The target is the ribosome-associated translation inhibitor RaiA from a Lentisphaerota bacterium.

Target sequence: MSIEITARHAKIHDRLQDYARGKADGLCLDFPKIENVHVILEFERHVYRAQVVVQSKGAQVVGVGEHEENVVTAIDEAMEKATRQLRKQREKRVEARHGA

Starting antibody Fv, with heavy (HC) and light (LC) chains each numbered sequentially: VH: EVQLQESGPSLVKPSQTLSLTCSVTGDSVSSGSSSWIRKFPGNKLEYMGYIKSKGKTTYHPSLKSRISITRDTSKNQYYLQLNSVTTEDTATYYCARRGLAYWGQGTSVTVSS VL: DIVLTQSPATLSVTPGDSVSLSCRASQSVAIALHWYQQKSHESPRLLIKYESILLSGIPSRFSGSGSGTDFTLSINSVETEDFGMYFCQQNRKSPKTFGGGTKLEIK

Predicted structure:
């Protein structure tokens, strides 16, 4: 399991990257089957953007968040979207076992 | 060198509408969020609301029924309208931009008969 | 609404003292907690964003720490120019809110 944070703008200070890493760590704890998490942080055209790409066995989940003022909000939104998709995948696996 | 300057009346009668202008230089109102904040007597700060770069507004719930924030991108200005004012609206009003990184000098408004 | 409680309300010190100002949030704001200074007859000035990022031009004697609900602004060796009001502000959840402020004054 690995976590990678990519910051594509000088306005994305180290403390913000540390925040993203902490959220990715928490994601990996909640979903042990995760193999890789890549968080991409950008600031373009006056908008902060966070993209979370999660690789699991045979599956990929992508969450995206954006905010004009607050990179923490962008990161939180991206993580929430990724979490929702991971929960759906886990629930689908549980239902398949149960129905079998 | 981003500069913000508030302008408008210093005295408004109860039940009237308070109208303020924020003039912006060194930055475009269409390229970031534009906010209004007020400071009451006693040093209490209230975030009133903002208008996003694409024109969507968000207002403090307690003001939602009587506040309007608008802008004119050709004049590089944005505006506050606060309807039906009372003496409780007496405050120093500030415009601020880019997540409160840039502030105007503030304008004192008294609501009195 | 997230309530930010600042303490103490007033802090009286002599130049050269080191001080800590507290801001407590009624629920977690993660790192979306910012500190402002407002001197008499001036506009607020952003000192620290995201709990610990010092703005360009702010003296290194200012520092911030904390996360979640408990935050601290520290001033190492207060100078005469530091007296005034200090406010914390959160922007994690709408509506954005400010603390009630701490007045830093000369003893």
């Amino acid at each position: 399991m690995s976590i990678e944070i990519t910051a594509r703008h000088a306005k994305i200070h180290d403390r913000l990257q540390d925040y993203a890493r902490g959220k990715a760590d928490g994601l990996c704890l909640d979903f042990p089957k995760i193999e890789n998490v890549h968080v991409i942080l950008e600031f373009e055209r006056h908008v902060y953007r966070a993209q979370v790409v999660v690789q699991s066995k045979g599956a990929q989940v992508v969450g995206v968040g954006e905010h004009e003022e607050n990179v923490v909000t962008a990161i939180d939104e991206a993580m929430e979207k990724a979490t929702r998709q991971l929960r759906k995948q886990r629930e689908k696996r549980v239902e398949a076992r149960h129905g079998a | 060198e981003v500069q913000l300057q508030e302008s408008g009346p210093s005295l408004v009668k109860p039940s009237q509408t308070l109208s303020l202008t924020c003039s912006v230089t060194g930055d475009s109102v269409s390229s970031g969020s534009s906010s209004w904040i007020r400071k009451f007597p006693g040093n209490k700060l209230e975030y009133m609301g903002y208008i996003k770069s694409k024109g969507k507004t968000t207002y403090h719930p307690s003001l939602k029924s009587r506040i309007s924030i608008t802008r004119d991108t050709s004049k590089n200005q944005y505006y506050l309208q606060l309807n039906s004012v009372t003496t409780e609206d007496t405050a120093t009003y500030y415009c601020a931009r880019r997540g409160l990184a840039y502030w105007g000098q503030g304008t004192s408004v008294t609501v009195s008969s | 609404d997230i309530v930010l409680t600042q303490s103490p309300a007033t802090l009286s010190v002599t130049p050269g003292d080191s001080v800590s100002l507290s801001c407590r949030a009624s629920q977690s704001v993660a790192i979306a907690l910012h500190w402002y200074q407002q001197k008499s007859h001036e506009s607020p000035r952003l000192l620290i964003k995201y709990e610990s990022i010092l703005l360009s031009g702010i003296p290194s004697r200012f520092s911030g720490s904390g996360s979640g609900t408990d935050f601290t602004l520290s001033i190492n060796s207060v100078e005469t120019e530091d007296f005034g009001m200090y406010f914390c502000q959160q922007n994690r959840k709408s509506p954005k809110t400010f603390g009630g402020g701490t007045k830093l004054e000369i003893k």

Every structure and outcome here is a computed prediction, and none comes from a binding measurement.

What happens when HC S53D and LC K96Q are made in the starting design, the first template? HC S53 hydrogen-bonds to RaiA E68, and LC K96 forms a salt bridge with RaiA E69. The mutant underperforms in silico and cannot be placed reliably on the target. Adding a negative charge and removing a positive one probably suits these glutamates poorly.

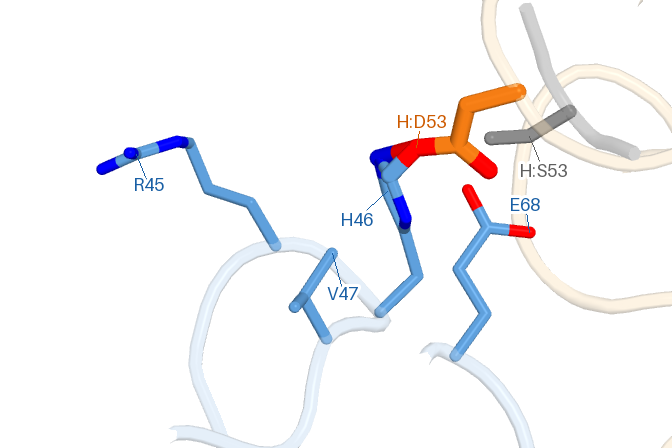
HC S53D near RaiA H46 and E68, with the old side chain gray, the new one orange and target residues blue. In every panel, a dashed line is a polar contact in that particular model; the text goes by what most predictions agree on, which may be fewer bonds.

How does a mutant with HC Y50N, LC A30Y and LC I31D fare? HC Y50 grazes RaiA E69, LC A30 rests on RaiA Y19, and LC I31 lies against RaiA R15, Y19 and V72. It is predicted to bind far worse, and its placement is uncertain. Aspartate may be a poor match for this largely nonpolar patch, though any of the edits could contribute.

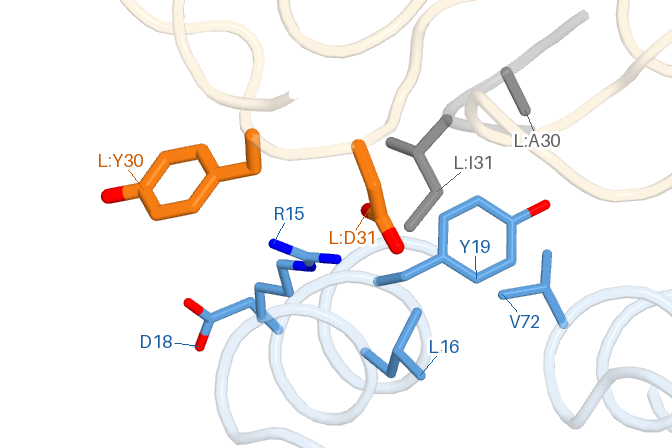
LC I31D and A30Y with RaiA R15, Y19 and V72.

What do HC G99A and L100M do in CDR-H3? G99 only brushes RaiA E69, and L100 has no lasting target contact. This mutant outperforms the template in silico and replaces it. HC A99 now leans on RaiA E69 and LC I53 reaches RaiA L16, while HC M100 stays off the target. The added methyl may fill a small gap, although methionine could help indirectly.

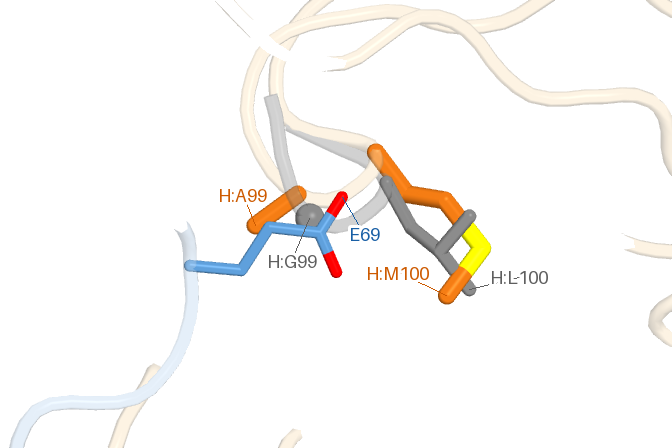
HC G99A and L100M with RaiA E69.

What follows from HC S33H with A99R? Both original residues sit against RaiA E69, and S33 also hydrogen-bonds to it. Predicted binding is far worse, with no dependable binding geometry. Two large side chains probably crowd the glutamate, despite arginine's complementary charge.

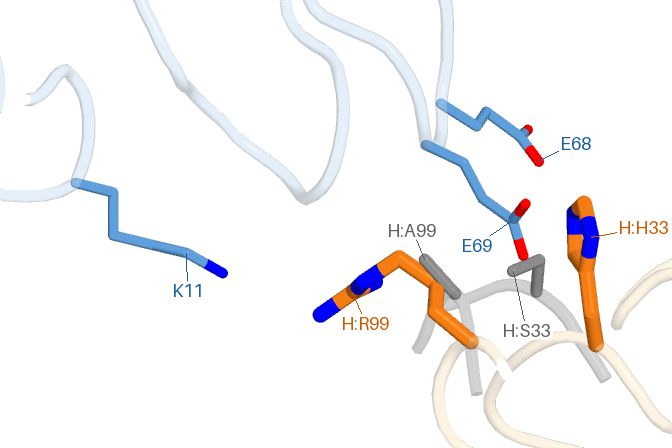
HC S33H and A99R with RaiA E68 and E69.

How do HC S30H, HC K52H and LC N91L compare with the template? HC S30 skims RaiA H46, HC K52 lies along RaiA E68, and the LC N91 backbone hydrogen-bonds to RaiA N70. The mutant is predicted to bind worse. HC H30 makes no regular contact, but HC H52 gains a hydrogen bond to RaiA E68, and LC L91 keeps the backbone bond while resting on RaiA N70. The contacts do not explain the decline.

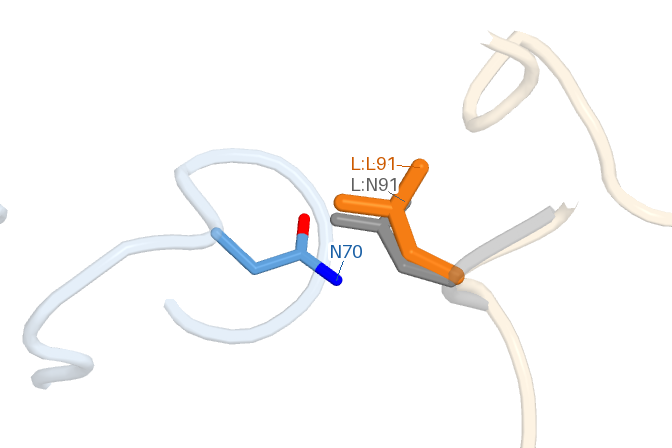
LC N91L beside RaiA N70.

What is the effect of HC Y50F, LC I53A and LC R92G? HC Y50 lightly touches RaiA H67 and E69, and LC I53 covers RaiA H13, R15 and L16. LC R92 pairs with RaiA D76 but lies near the like-charged RaiA K23. The mutant underperforms badly in silico, and no reliable complex emerges. Every edit removes atoms, so lost surface contact is a plausible cause.

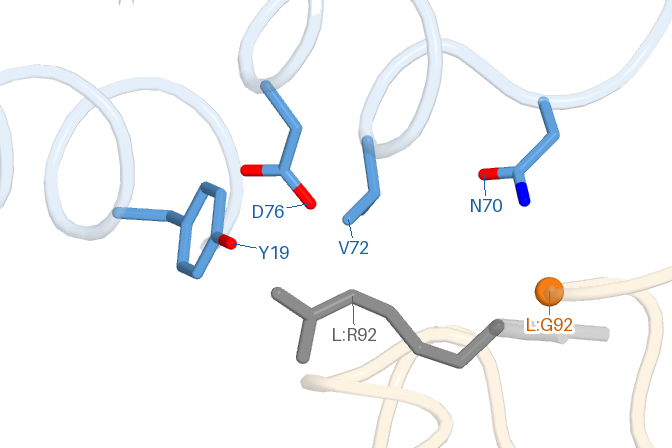
LC R92G with RaiA Y19, N70, V72 and D76.

What if HC A99R is paired with HC S33Y? The template's serine and alanine both touch RaiA E69, the serine with a hydrogen bond. Binding is predicted to be worse. HC Y33 lies against RaiA E68 and E69 without that bond. HC R99 bonds to RaiA E69 through its backbone but forms no salt bridge, and HC S53 loses its backbone bond to RaiA E68. The extra bulk seems to disturb the fit around this loop.

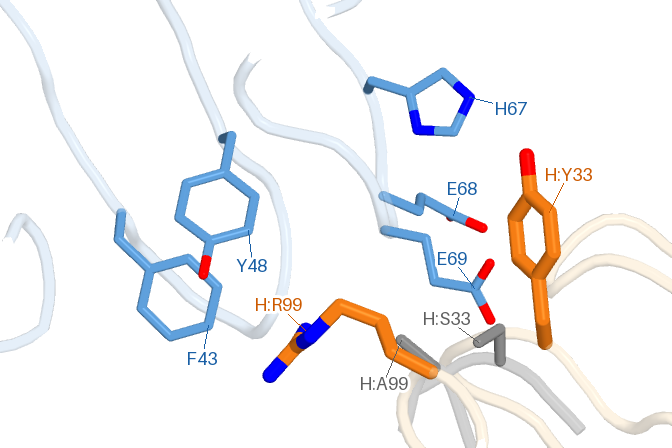
HC S33Y and A99R with RaiA H67, E68 and E69.

How does a mutant carrying LC I53E and N91D perform? I53 contacts RaiA H13, R15 and L16, and N91 makes a backbone hydrogen bond to RaiA N70. It underperforms in silico. LC E53 hydrogen-bonds to RaiA H13 but leaves R15 and L16, although LC I31 picks up the latter. LC D91 adds a side-chain bond to RaiA N70 as LC Y50 loses its own. Reduced nonpolar coverage at LC 53 may be the cost.

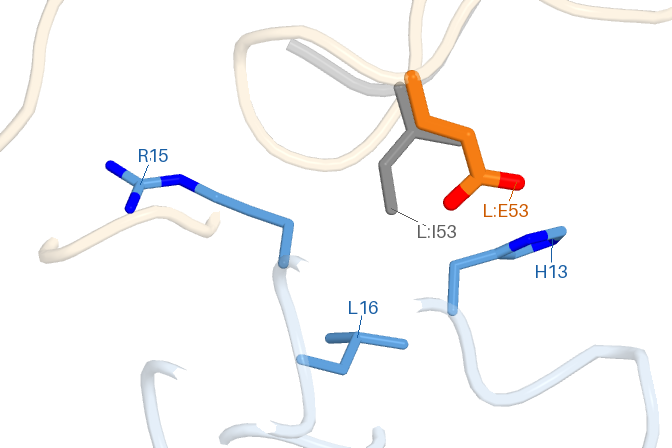
LC I53E with RaiA H13, R15 and L16.

What about two tyrosines, HC S33Y and A99Y, replacing the small residues that touch RaiA E69? The mutant is predicted to bind worse. HC Y33 hydrogen-bonds to RaiA H67 instead of E69, HC Y99 bonds to RaiA E69 and N70, and HC K52 comes away from RaiA E68. The new contacts apparently do not repay the disruption caused by two rings.

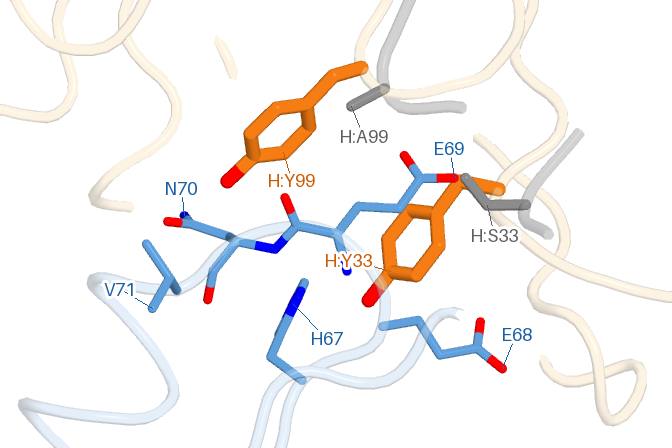
HC S33Y and A99Y with RaiA H67, E68, E69 and N70.

Where do HC K52H and LC E51W lead? HC K52 rests on RaiA E68, and LC E51 forms a salt bridge with RaiA R15. In silico, the mutant underperforms by a wide margin. HC H52 again hydrogen-bonds to RaiA E68, and LC W51 lies against RaiA R15 with no charge pairing. LC I31 loses RaiA R15 and LC I53 loses RaiA L16, suggesting that tryptophan pushes its neighbours off the helix.

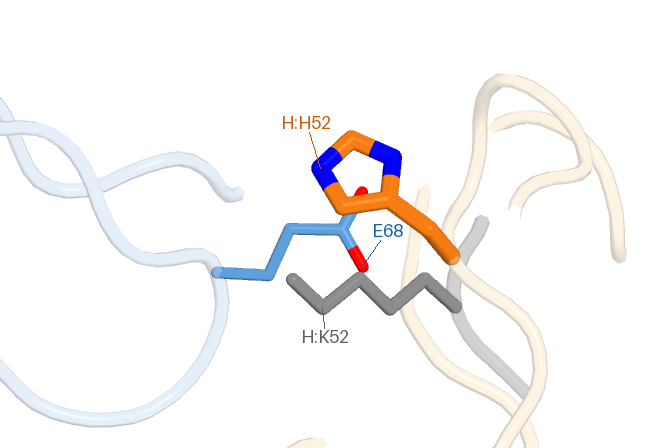
HC K52H beside RaiA E68.

What comes of HC S53G with LC Y50H? HC S53 hydrogen-bonds to RaiA H46 and E68. LC Y50 nestles against RaiA L16, V71 and V72, and bonds to RaiA N70 and the backbone of E69 and V71. The mutant is predicted to bind far worse and has no trustworthy placement. Glycine lacks serine's hydroxyl, and histidine probably cannot match tyrosine's reach and nonpolar surface.

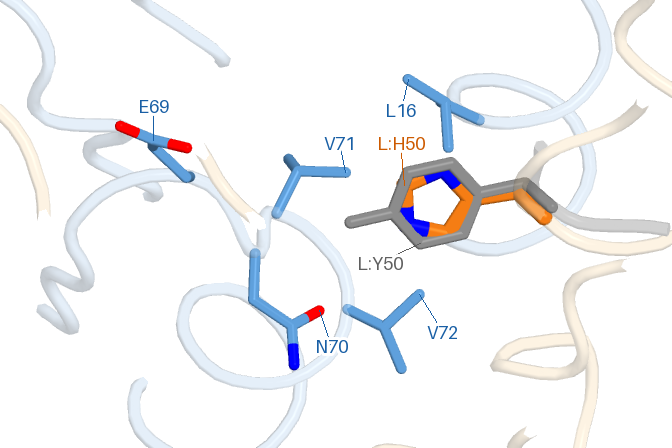
LC Y50H with RaiA L16, E69, N70, V71 and V72.

How do LC A30D and I31L affect CDR-L1? Both original residues touch RaiA Y19, and I31 also meets RaiA R15 and V72. This mutant underperforms in silico. LC D30 hydrogen-bonds to RaiA Y19 but sits near the negative RaiA D76. LC L31 loses RaiA R15, and LC I53 loses RaiA R15 and L16. Repulsion and altered shape may both contribute.

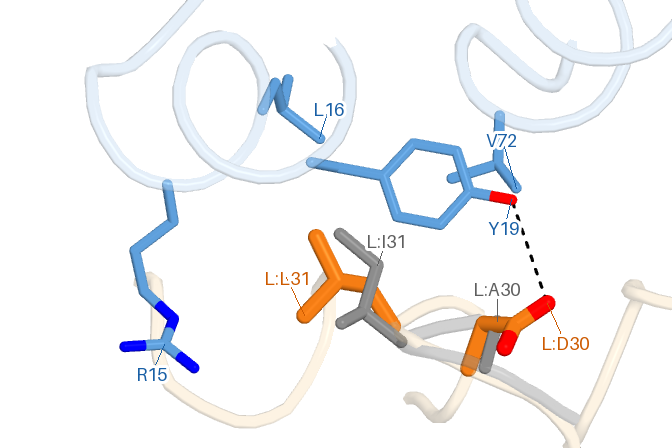
LC I31L and A30D with RaiA R15, L16, Y19 and V72.

What results from HC S30A and LC I53L? The serine just reaches RaiA H46, while the isoleucine spans RaiA H13, R15 and L16. Predicted binding is worse. HC A30 has no persistent contact, and LC L53 retains only RaiA H13 and R15. Leucine branches farther from the backbone and may fit less well, though the serine edit could also matter.

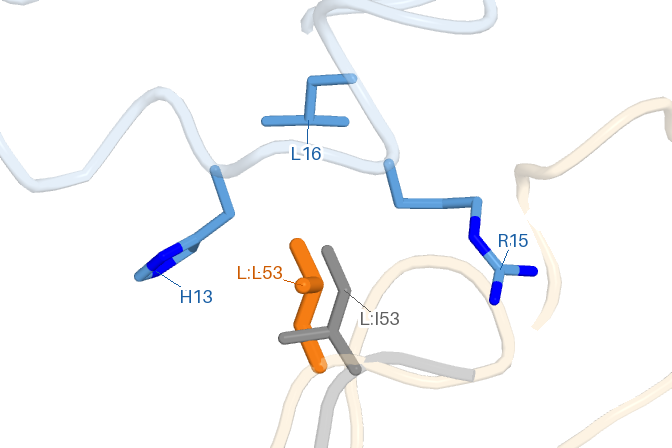
LC I53L with RaiA H13, R15 and L16.

How does the template respond to LC A30T and A32S? A30 touches RaiA Y19, and A32 has no regular partner on the target. The mutant is predicted to bind better and becomes the template. LC T30 stays on RaiA Y19, while LC S32 hydrogen-bonds to RaiA N70. HC S31 gains a backbone bond to RaiA H46, and LC R92 is no longer near RaiA K23. Small hydroxyl-bearing residues likely add contact without crowding.

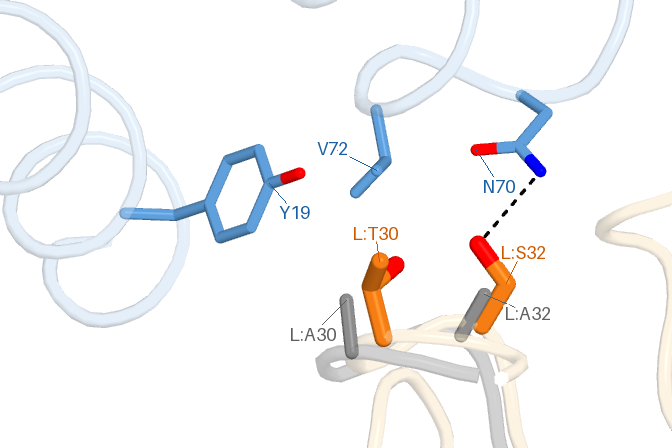
LC A30T and A32S with RaiA Y19, N70 and V72.

What happens with HC M100L and LC E51A? The methionine has no lasting target contact, and the glutamate pairs with RaiA R15. The mutant roughly ties in silico, so the template stays. Neither new residue holds the target, LC I31 loses RaiA R15, and LC Y50 loses its bond to RaiA N70. Unless the edits offset each other, the salt bridge seems dispensable, which points to bulk as the likelier problem with LC W51.

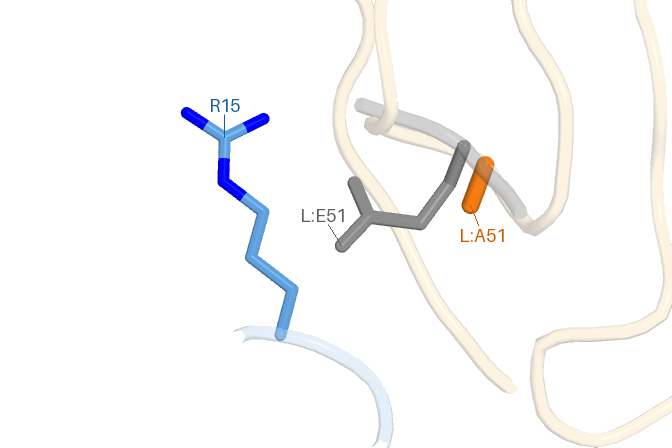
LC E51A beside RaiA R15.

How do HC S30R, HC A99Y and LC S52D fare together? HC S30 grazes RaiA H46, HC A99 abuts RaiA E69, and LC S52 brushes RaiA R15. The mutant is predicted to bind far worse. LC D52 gains a salt bridge to RaiA R15 and HC Y99 still touches RaiA E69, but HC R30 finds no partner and HC S31 loses its backbone bond to RaiA H46. Crowding at HC 99 is again a suspect, though untested alone.

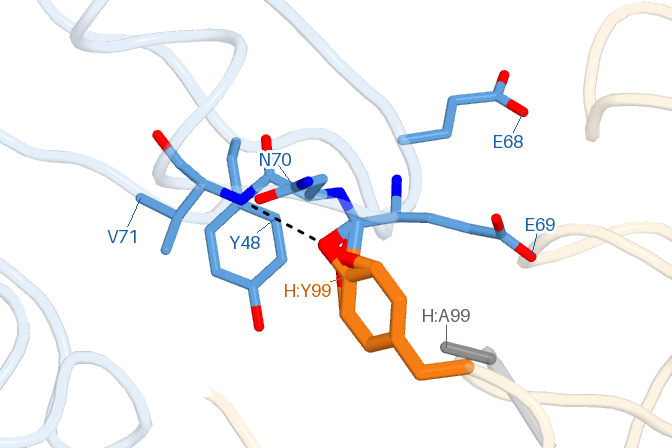
HC A99Y with RaiA E68, E69 and N70.

What if LC N91D is combined with LC I53V? In this template, N91 bonds to RaiA N70 through both backbone and side chain, and I53 touches RaiA H13 and R15. The mutant outperforms in silico, and both edits are kept. LC V53 preserves those contacts, and LC D91 retains the side-chain bond. HC A99 gains a backbone bond to RaiA E69, while LC Y50 loses its bond to RaiA N70. LC D91 fared worse alongside E53, so a compact nonpolar residue at LC 53 may matter, although the template also differs.

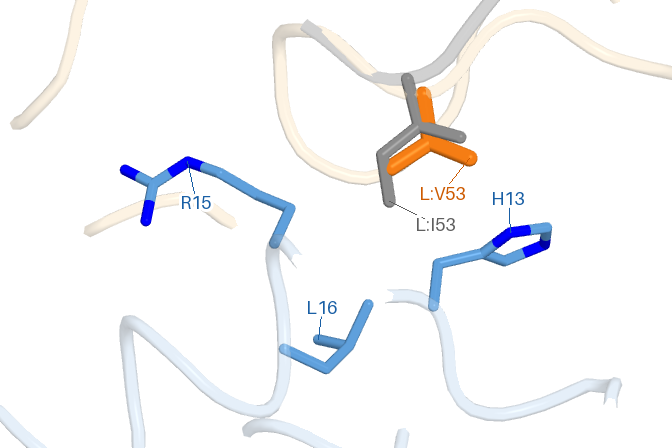
LC I53V with RaiA H13, R15 and L16.

What do HC S31L, LC L55E and LC R92I bring? HC S31 rests on RaiA H46 and bonds to it through the backbone, LC L55 stays clear of the target, and LC R92 pairs with RaiA D76. The mutant is predicted to bind better, and its edits are carried forward. HC L31 touches RaiA H46 without the bond, LC E55 remains off the target, and LC I92 only skims RaiA N70, V72, T73 and D76. LC Y50 gains a bond to the RaiA E69 backbone, and LC D91 regains its backbone bond to RaiA N70 while lying less closely against it. A subtle settling of the interface may outweigh the lost salt bridge.

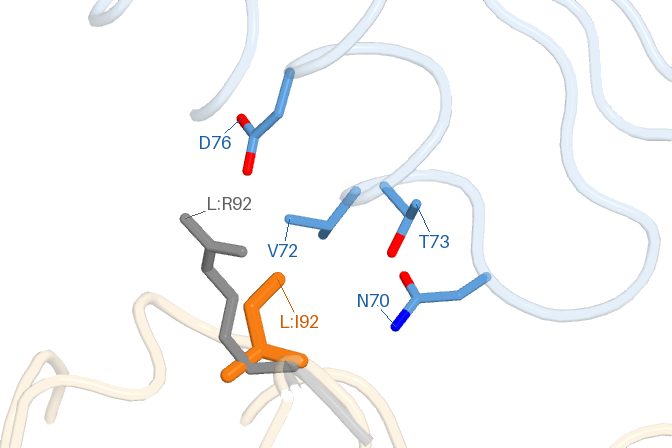
LC R92I with RaiA N70, V72, T73 and D76.

This last mutant is the best design overall, predicted to bind far better than the start through a confidently modelled interface. It carries HC S31L, G99A and L100M, plus LC A30T, A32S, I53V, L55E, N91D and R92I.

Final sequence: VH: EVQLQESGPSLVKPSQTLSLTCSVTGDSVSLGSSSWIRKFPGNKLEYMGYIKSKGKTTYHPSLKSRISITRDTSKNQYYLQLNSVTTEDTATYYCARRAMAYWGQGTSVTVSS VL: DIVLTQSPATLSVTPGDSVSLSCRASQSVTISLHWYQQKSHESPRLLIKYESVLESGIPSRFSGSGSGTDFTLSINSVETEDFGMYFCQQDIKSPKTFGGGTKLEIK

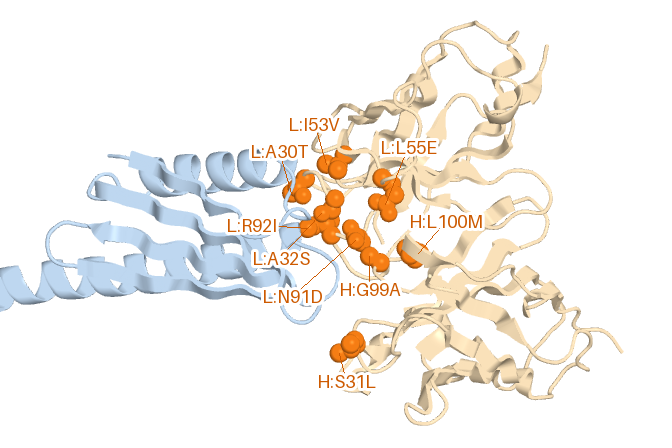
The whole final complex, with RaiA pale blue, the antibody pale orange and side chains that differ from the start as orange spheres.

So what does RaiA want from a binder? Around its E68–N70 loop, the predictions favor small residues and well-placed polar groups: serine at HC 33, HC 53 and LC 32, alanine at HC 99, aspartate at LC 91, and lysine at LC 96 to pair with RaiA E69. HC L31 and R98 hold RaiA H46.

On the neighbouring helices, they favor tyrosine at LC 50 against RaiA L16, V71 and V72. Compact, beta-branched LC T30, I31 and V53 cover RaiA Y19, R15 and the nearby loop residue H13. Salt bridges to RaiA R15 and D76 appear optional.

The predictions disfavor bulk at HC 33, HC 99 and LC 51, acids at HC 53 and LC 30, 31 and 53, and trimming LC Y50 or HC S53. Because every mutant combines edits, these preferences are inferences, but together they favor modest changes that preserve the existing fit.